What a helical minibinder needs against a phage CII-family regulator

The surface covered here is a long, mostly helical face of the target, a phage regulatory CII family protein from Pseudoalteromonas. It mixes greasy patches with charged and polar side chains, so a binder has to match both. The binder is an 82-residue helical minibinder, and its first two helices do the contacting. Both the structures and the shifts in binding described below are a computer model's predictions; nobody has measured them.

Target sequence: MLLSKKSTRSLPVAYRCVEAAAASFTRDYNISDIARQMGKSATTLSNKLNQNVDSHMLGLIEAEAIQLITQDFRILNAMALHAGKVLFDLPDANLTREELTVLNLSLMESQGELAKSMRVALEHNHITETDFTIIEKTALESITSTLQIVAELREMVGRKLPGRAESLKVA
Starting binder sequence: GLSREELLQVFEEQAETFEEAARLYKEYAEEHGITLEQLIRVFQANLDFIQSLAKAIKSGKIEDAREVVREFKERIKEILSN

Folding the sequences together gives this model.
């Protein structure tokens, strides 16, 4: 298993700076193991991740490789946040008609739950942390379901989503 | 925009409306099955409802929001009656 970080935190810590996000890999991962998988010198990679070393710079392809190896996209997420964007996983179009029918039902249910969570927050006359957590969860469920349905419909008309990076091999 | 009381009414009605639409869709699916056309039309109706309701909230007129809800309910019934 490549990762030493416990998955029970479920999401990476959001970083506001791309360089800080990159550097944080040295804290959370075994850089020697990552470098070995990349076919790179561990010392060189470590220097590239160190914000205090200006003789080495992390390349675009190296940043991609680290994230694909670890499945930790903290650098991409920091870039997205700076651009005012958010990330969502691309769904695979792999549902049966029955499953798609159920997904459409689940979307309606999650949208109802989102409306309920908004009402509850408004009743409190301010948004508590618990209120926000519920709103965020129900909103993300609705968005995820919507993206899945779009992916399934796109497959039916013969359009493919961009799948994975074709420019880098990590095996 | 809408008063706090009006927003509470809109969110409550939105939740109830989605719950009823989900119930009708589920019952219809179990009894008749859902065609691809019905699936797409319900999906489109749901998205249109969210967008129209957001516009109605921005208008500051509660009657706009009530009309959006009424139209959505009618649209769902039409889709699931064929």
């Amino acid at each position: 298993m490549l990762l030493s970080k416990k998955s029970t935190r479920s999401l990476p810590v959001a970083y506001r700076c791309v360089e800080a996000a990159a550097a944080s890999f040295t804290r959370d991962y075994n850089i020697s193991d990552i470098a070995r998988q990349m076919g790179k010198s561990a010392t060189t990679l470590s220097n590239k991740l160190n914000q205090n070393v200006d003789s080495h710079m992390l390349g675009l392809i190296e940043a991609e490789a680290i994230q694909l190896i670890t499945q930790d996209f903290r650098i991409l997420n920091a870039m997205a946040l700076h651009a005012g964007k958010v990330l969502f996983d691309l769904p695979d179009a792999n549902l049966t008609r029955e499953e798609l029918t159920v997904l459409n039902l689940s979307l309606m249910e999650s949208q109802g739950e989102l409306a309920k969570s908004m009402r509850v927050a408004l009743e409190h006359n301010h948004i508590t942390e618990t209120d926000f957590t519920i709103i965020e969860k129900t909103a993300l469920e609705s968005i995820t379901s919507t993206l899945q349905i779009v992916a399934e419909l796109r497959e039916m008309v013969g359009r493919k989503l961009p799948g994975r990076a074709e420019s880098l091999k990590v095996a | 925009g809408l008063s706090r009381e009006e927003l509470l009414q809109v969110f409550e009605e939105q939740a109830e409306t989605f719950e009823e639409a989900a119930r009708l869709y589920k019952e219809y699916a179990e009894e008749h099955g859902i065609t691809l056309e019905q699936l797409i039309r319900v999906f489109q109706a749901n998205l249109d409802f969210i967008q129209s309701l957001a516009k109605a909230i921005k208008s500051g007129k509660i009657e706009d929001a009530r009309e959006v809800v009424r139209e959505f309910k009618e649209r769902i019934k039409e889709i699931l009656s064929n």

In the starting template, helix 1 lies along the target's Met108 to Glu123 stretch. Arg4 hydrogen-bonds to the backbone of Leu122 and Glu123, Leu8 and Phe11 sit around Leu122, and Glu19 pairs with Lys116. Further along, Tyr25 reaches the target's Thr101 and Asn104. On helix 2, Phe43 fills a mostly greasy pocket made by the target's Leu107, Thr146, Ile149, Val150 and Leu153. Each variant below is compared with the template of the moment.

1. Now, when it comes to Glu19 to Asp plus Phe43 to Gln, binding to the target is predicted to get much worse. Asp19 keeps the salt bridge with the target's Lys116. At position 43, Phe touches all five pocket residues, while Gln holds on to Ile149 alone. Tyr25 also loses its hydrogen bond to Asn104. A polar side chain probably suits this greasy pocket badly, though the two mutations arrive together. The template stays as it is.

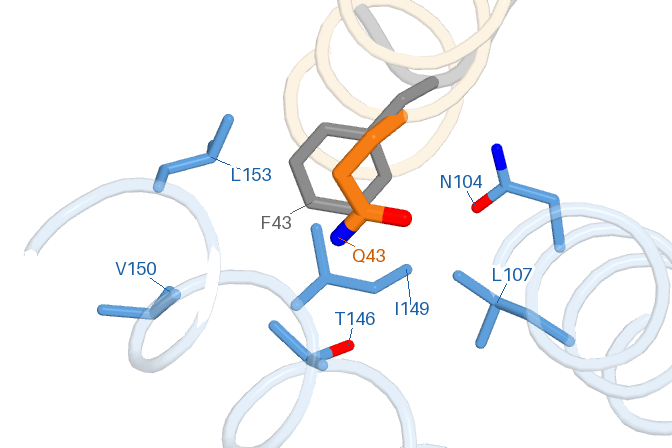
Close-up of Phe43 to Gln, with the old side chain in gray, the new one in orange and target residues including Leu107, Ile149 and Leu153 in blue. Dashes in these pictures mark polar contacts in a single prediction; the text follows the consensus of the predictions, so the two can differ.

2. With Ala15 to Glu and Ala65 to Pro, the binder appears, in the model, to bind the target about as tightly as before. On helix 1, Ala15 rests against the target's Ala115 and Lys116. Glu15 gives up Ala115, stays against Lys116 and forms a salt bridge with Arg119. Position 65, on helix 3, has no steady target contact either way. The new charge pairing makes sense next to Arg119, but perhaps it only offsets what is lost. Neither mutation is carried forward.

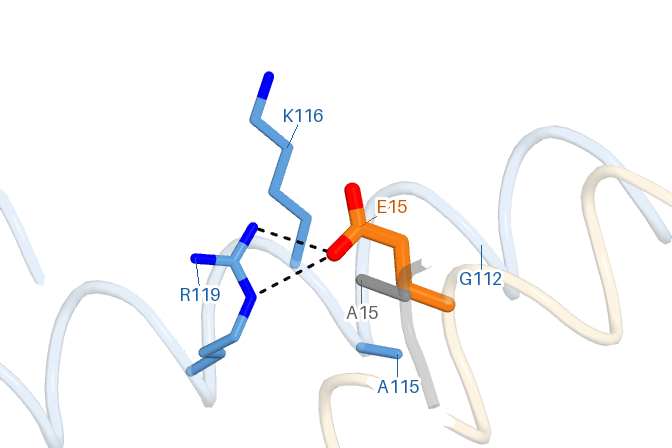
Close-up of Ala15 to Glu near the target's Ala115, Lys116 and Arg119.

3. Predicted affinity for the Glu12 to Asp, Val42 to Ile and Phe43 to Ile variant goes down. Asp12 stays beside the target's Arg119 and gains a salt bridge with it. On helix 2, Val42 leaves Met108, and Ile42 only grazes Asn104. Ile43 keeps Ile149 but none of the other four pocket residues. Ile is greasy but smaller than Phe, so it may simply underfill the pocket. The template is unchanged.

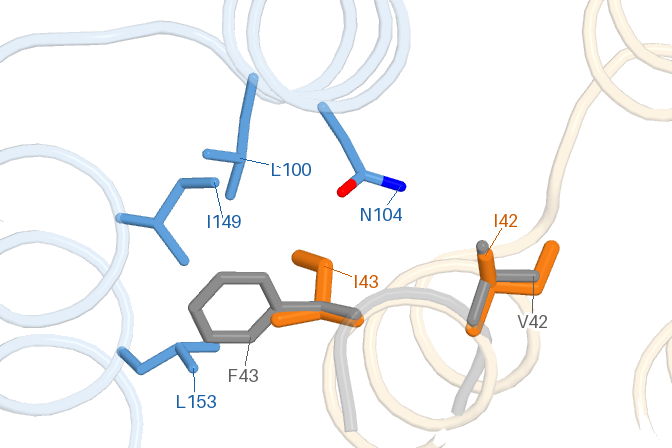
Close-up of Phe43 to Ile and Val42 to Ile by the target's Asn104, Ile149 and Leu153, with the old binder laid onto the new pose.

4. Let's talk about Phe18 to Tyr, Ile34 to Tyr and Phe43 to Tyr: together they're predicted to hurt binding to the target badly. In the template, Phe18 sits on the target's Gln111 and Gly112, Ile34 in the loop between helices touches Thr101, and Phe43 fills its pocket. For the variant, the model doesn't settle on a trustworthy arrangement, so there are no new contacts to read. One possible factor is the hydroxyl that Tyr43 would bring to a greasy site. The template stays put.

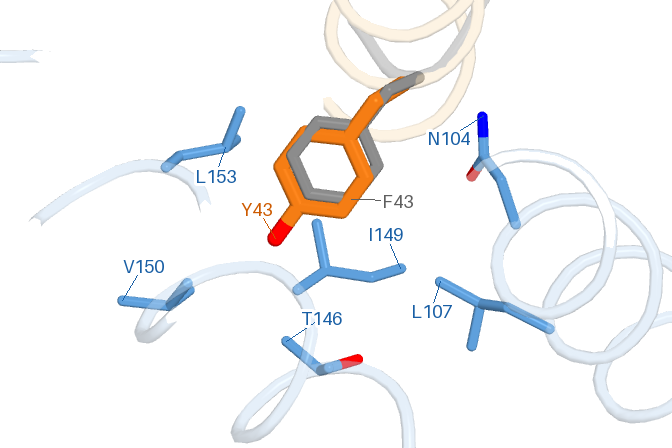
Close-up of Phe43 to Tyr at the target's Leu107, Thr146, Ile149, Val150 and Leu153.

5. The likely effect of Ala29 to His plus Asn46 to Glu is that binding gets stronger, according to the model. Near the end of helix 1, Ala29 only brushes the target's Thr101; His29 sits firmly against it and hydrogen-bonds to Glu98. On helix 2, Asn46 is merely near Asn104 and Met108, whereas Glu46 hydrogen-bonds to the first and rests on the second. Tyr25 and the backbone of Leu39 each lose a hydrogen bond to Asn104. The new polar contacts probably outweigh those losses, but the pair can't be split. Both mutations go into the template.

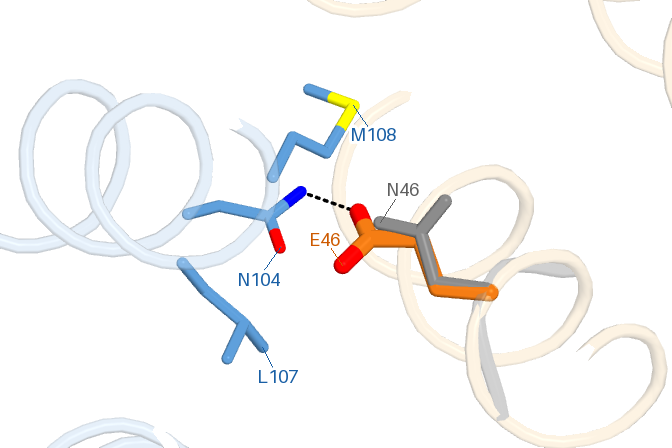
Close-up of Asn46 to Glu near the target's Asn104, Leu107 and Met108, with the old binder laid onto the new pose.

6. The predicted effect of Ile34 to Arg plus Glu46 to His on binding is strongly detrimental. In the template, loop residue Ile34 touches the target's Thr101, and its backbone hydrogen-bonds to Arg97. Glu46 holds Asn104 and Met108. The model gives no dependable pose for the variant, so the new contacts are unknown. Arg34 would put a positive charge close to the target's own Arg97, which may be part of the trouble. The template keeps Ile34 and Glu46.

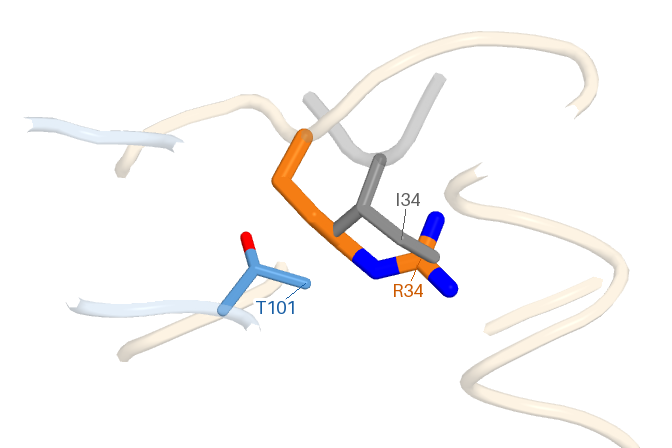
Close-up of Ile34 to Arg beside the target's Thr101.

7. Now, when it comes to Arg4 to Val, Ala21 to Leu and His29 to Leu, binding to the target is expected to get far worse. Arg4 hydrogen-bonds to the backbone of the target's Leu122 and Glu123, and His29 to Glu98; Ala21 only skims Met108. Again the predicted pose can't be trusted. Still, neither Val nor Leu has a side chain that can hydrogen-bond, so the interactions of Arg4 and His29 can't be replaced in kind. None of the three is kept.

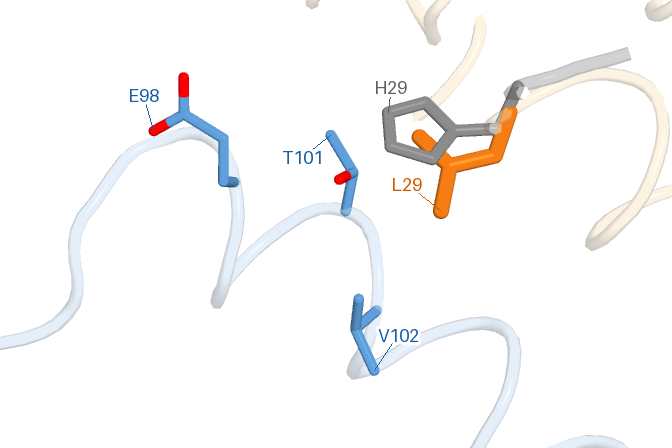
Close-up of His29 to Leu near the target's Glu98, Thr101 and Val102.

8. With Arg4 to Glu, Phe18 to Tyr and Phe43 to Tyr, the binder appears to bind the target much less tightly, as modelled. Glu4 still touches the target's Leu122 but loses both hydrogen bonds to the backbone. Tyr18 keeps all of Phe18's contacts: Met108, Gln111 and Gly112. Tyr43 keeps Leu107, Ile149 and Leu153 while losing Thr146 and Val150. Glu4 also swaps a positive charge for a negative one near the target's Glu123, a plausible penalty, but blame can't be divided. The template stands.

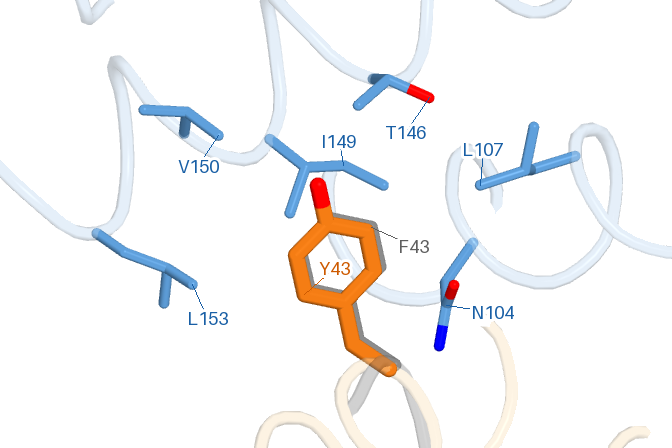
Close-up of Phe43 to Tyr in the pocket lined by the target's Leu107, Ile149 and Leu153.

9. Predicted affinity for the Leu39 to Ile, Ile40 to Phe variant goes down. Both positions are on helix 2. Ile39 still touches the target's Leu100 and Thr101, and its backbone gains a hydrogen bond to Asn104. Phe40 stays on Leu153 but leaves Leu161. That lost greasy contact is small, and the contacts as a whole don't really account for the result. The template keeps Leu39 and Ile40.

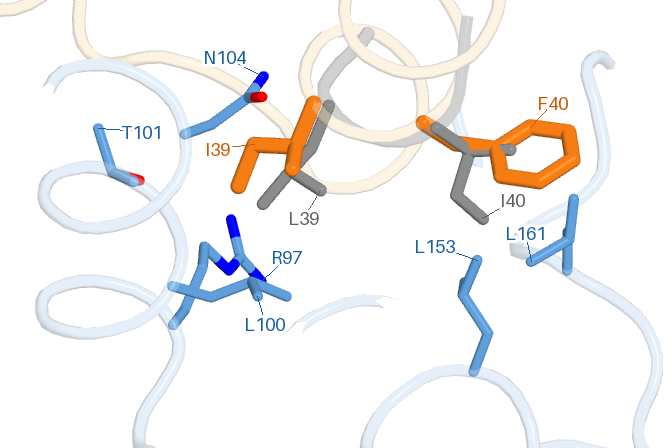
Close-up of Leu39 to Ile and Ile40 to Phe near the target's Leu100, Thr101, Leu153 and Leu161.

10. Let's talk about Tyr25 to Trp, Glu37 to Asn and Val42 to Leu: the model says they hurt binding to the target a great deal. Tyr25 hydrogen-bonds to the backbone of the target's Thr101 and sits against Thr101, Asn104, Leu105 and Met108. Trp25 keeps the last three but loses Thr101 entirely. Asn37 drops a faint contact with Gly163 and Arg164, and Leu42 trades Met108 for a graze of Asn104. Glu46 loses its hydrogen bond too. Trp is aromatic like Tyr but lacks the hydroxyl, which may matter here. The template is unchanged.

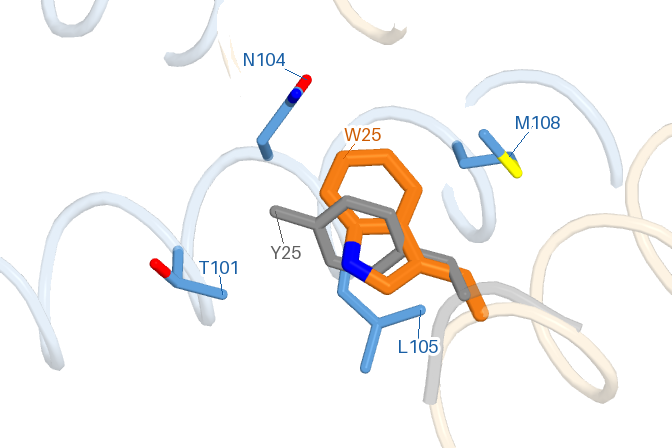
Close-up of Tyr25 to Trp by the target's Thr101, Asn104, Leu105 and Met108.

11. The likely effect of Leu8 to Gln, Ile34 to Trp and Leu36 to Glu is that binding gets much weaker, by prediction. Trp34 actually looks busy, touching the target's Arg97 and Thr101 and hydrogen-bonding to both. Gln8, though, keeps only Leu122 and loses Arg119 and Glu123. Glu36 keeps Met156 but leaves Arg97 and Leu161. Putting polar or charged side chains where Leu meets greasy neighbors is a likely cost, one the extra contacts of Trp34 don't make up. Nothing is carried forward.

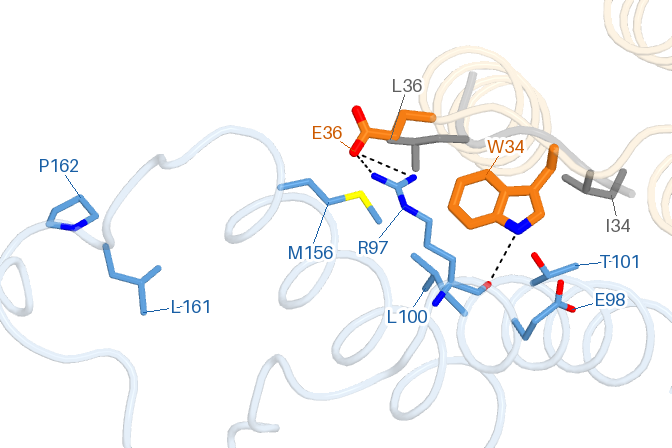
Close-up of Ile34 to Trp and Leu36 to Glu near the target's Arg97, Thr101, Met156 and Leu161.

12. The predicted effect of Phe18 to Leu plus Leu47 to Phe on binding is detrimental. Leu18 stays on the target's Gln111 and Gly112 but no longer reaches Met108. On helix 2, Phe47 turns a glancing approach to Thr146 into a proper contact. Glu46 loses its hydrogen bond to Asn104. Leu is smaller than Phe, which fits the lost Met108 contact, though the mutations aren't separated. The template keeps Phe18 and Leu47.

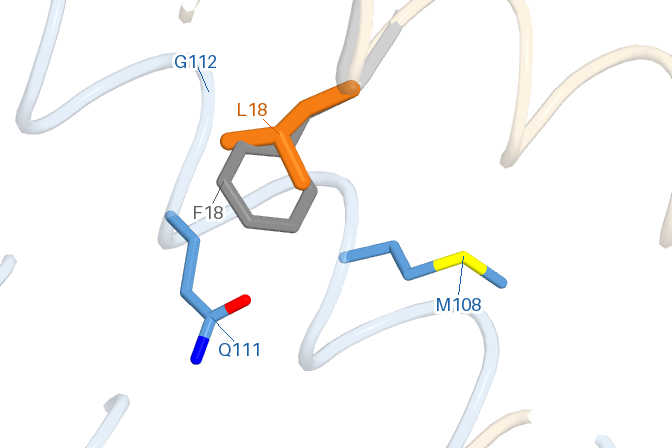
Close-up of Phe18 to Leu at the target's Met108, Gln111 and Gly112.

13. Now, when it comes to Ala22 to Leu, Val42 to Ile and Phe43 to Met, binding to the target is predicted to get far worse. Leu22 settles on the target's Leu105, which Ala22 only brushes. Ile42 slips off Met108. Met43 keeps Ile149 and Leu153, picks up Leu100 and Asn104, and loses Leu107, Thr146 and Val150. His29 loses its hydrogen bond to Glu98. Met is greasy but not aromatic, and may be a poor stand-in for Phe; the larger Leu22 may also disturb the fit. The template stays.

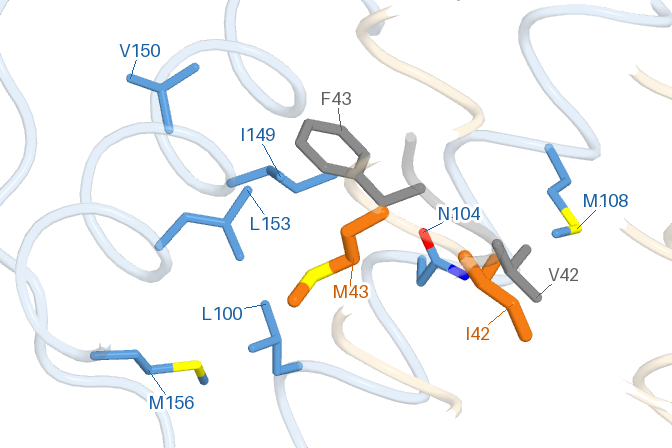
Close-up of Phe43 to Met and Val42 to Ile near the target's Leu100, Met108, Ile149 and Leu153.

14. With Glu19 to Asp and Arg41 to Leu, the binder appears to bind the target about as tightly, in the model's view. Asp19 keeps the salt bridge with the target's Lys116 and no longer crowds Glu113, a residue of like charge. Position 41 has no steady target contact before or after. The preserved charge pairing probably explains the flat result. Neither mutation enters the template.

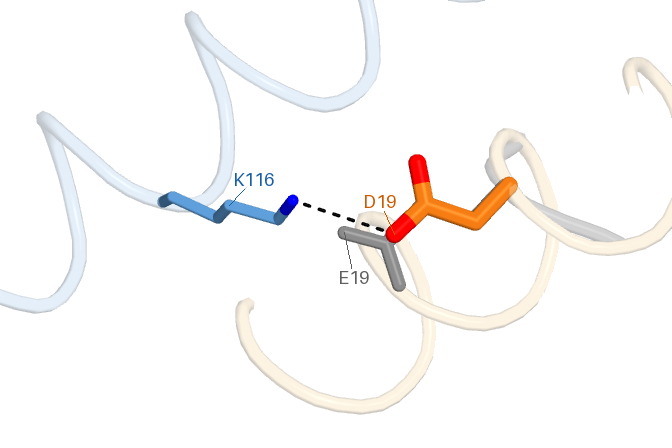
Close-up of Glu19 to Asp beside the target's Lys116.

15. Predicted affinity for the Glu12 to Arg, Leu36 to Thr and Phe43 to Tyr variant goes down sharply. Arg12 barely meets the target's Arg119, where Glu12 rests against it. Thr36 hydrogen-bonds to Arg97 but gives up the contacts with Met156 and Leu161. Tyr43 keeps four of the five pocket residues, missing Val150. Arg12 facing Arg119 sets like charges together, which likely contributes, but the share of each mutation is unknown. The template is unchanged.

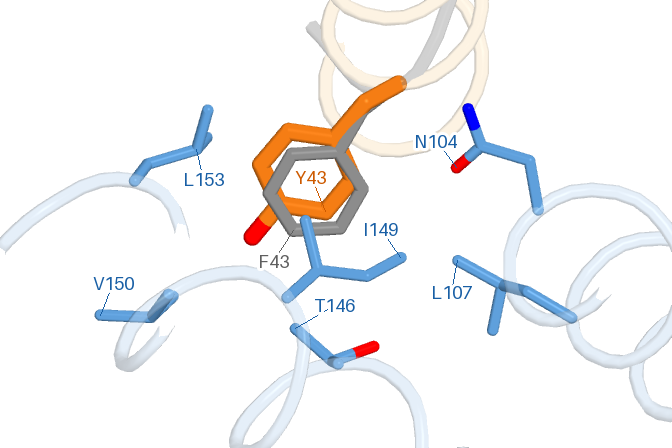
Close-up of Phe43 to Tyr by the target's Leu107, Thr146, Ile149 and Leu153.

16. Let's talk about Phe11 to Tyr, Phe18 to Glu and Glu46 to Gln: by prediction, they leave binding to the target about where it was. Tyr11 keeps the target's Met118, Arg119 and Leu122. Glu18 keeps Gln111 and Gly112 but not Met108. Gln46 moves from Asn104 and Met108 to Leu107, while Tyr25 and the backbone of Leu39 regain hydrogen bonds to Asn104. Those gains may balance the losses. The template keeps its own residues at all three positions.

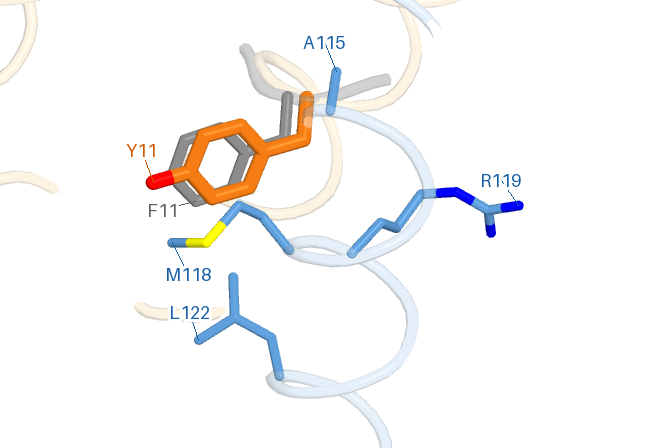
Close-up of Phe11 to Tyr near the target's Met118, Arg119 and Leu122.

17. The likely effect of Leu8 to Ile, Ala15 to Glu and Val42 to Thr is that binding gets stronger, again as a prediction. Ile8 keeps the target's Arg119, Leu122 and Glu123. Glu15 touches Lys116 and forms a salt bridge with Arg119, while Glu19 lets go of Lys116. Thr42 trades Val42's contact with Met108 for a hydrogen bond to Asn104, and Tyr25 hydrogen-bonds there too. Better polar matching is a reasonable explanation, but the three share the credit. All three join the template.

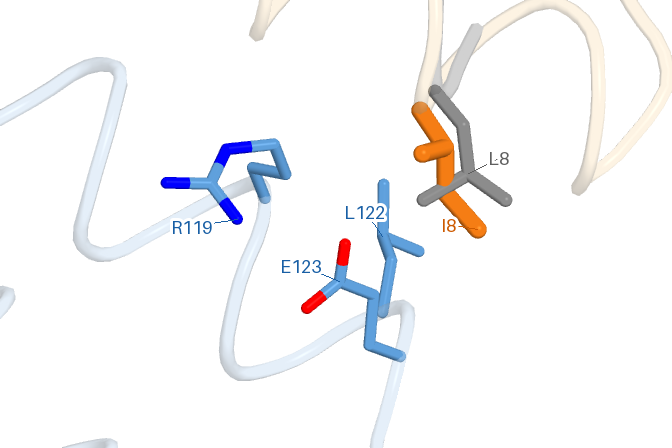
Close-up of Leu8 to Ile at the target's Arg119, Leu122 and Glu123.

18. The predicted effect of Ile8 to Val, Phe11 to Asp and Glu12 to Ile on binding is detrimental. Val8 keeps the target's Arg119 and Leu122 but drops Glu123. Asp11 hydrogen-bonds to the backbone of Arg119 and still touches Met118, yet loses Leu122. Ile12 remains against Arg119 without Glu12's negative charge. Less greasy contact around Leu122 and less favorable charge near Arg119 may both count. The template keeps Ile8, Phe11 and Glu12.

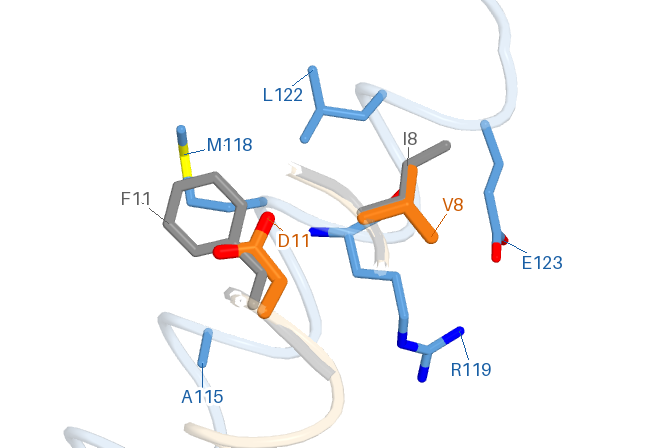
Close-up of Phe11 to Asp and Ile8 to Val near the target's Met118, Arg119, Leu122 and Glu123.

The best design overall is therefore the template from variant 17. It carries Leu8 to Ile, Ala15 to Glu, Ala29 to His, Val42 to Thr and Asn46 to Glu, and its predicted binding is far better than the starting design's.

Final binder sequence: GLSREELIQVFEEQEETFEEAARLYKEYHEEHGITLEQLIRTFQAELDFIQSLAKAIKSGKIEDAREVVREFKERIKEILSN

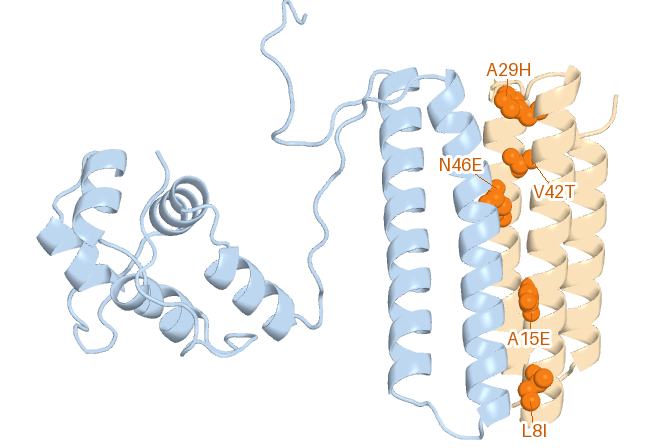
The whole final complex, with the target in pale blue, the binder in pale orange and the side chains that differ from the start as orange spheres.

So what does this target want from a binder? The predictions favor a large, purely greasy aromatic at position 43, against Leu107, Thr146, Ile149, Val150 and Leu153. Gln, Ile, Met and Tyr all appear there only in variants predicted to be weaker, though always alongside other mutations. Leu36 and Ile34 also look worth keeping, with the same caveat.

Around the target's Leu122, the predictions favor Arg at position 4, a branched greasy residue such as Leu or Ile at 8, and an aromatic at 11, where Tyr seems as acceptable as Phe. Next to Lys116 and Arg119, negative charge fits: Glu at 12 and 15, and Glu or Asp at 19. Glu15 looks neutral in one setting and part of a gain in another, so its own worth is unclear.

Near Glu98, Thr101 and Asn104, side chains that can hydrogen-bond do well: Tyr25, His29, Thr42 and Glu46. Gln46 also appears in a variant that holds level. Position 18 is harder to read, since Leu and Tyr come with losses while Glu comes with no change.

What to avoid, as far as the model can tell, is polar groups in the Phe43 pocket, positive charge facing Arg97 or Arg119, and trading a well-placed hydrogen bond for plain grease. More contacts alone are no guarantee, as Trp34 shows.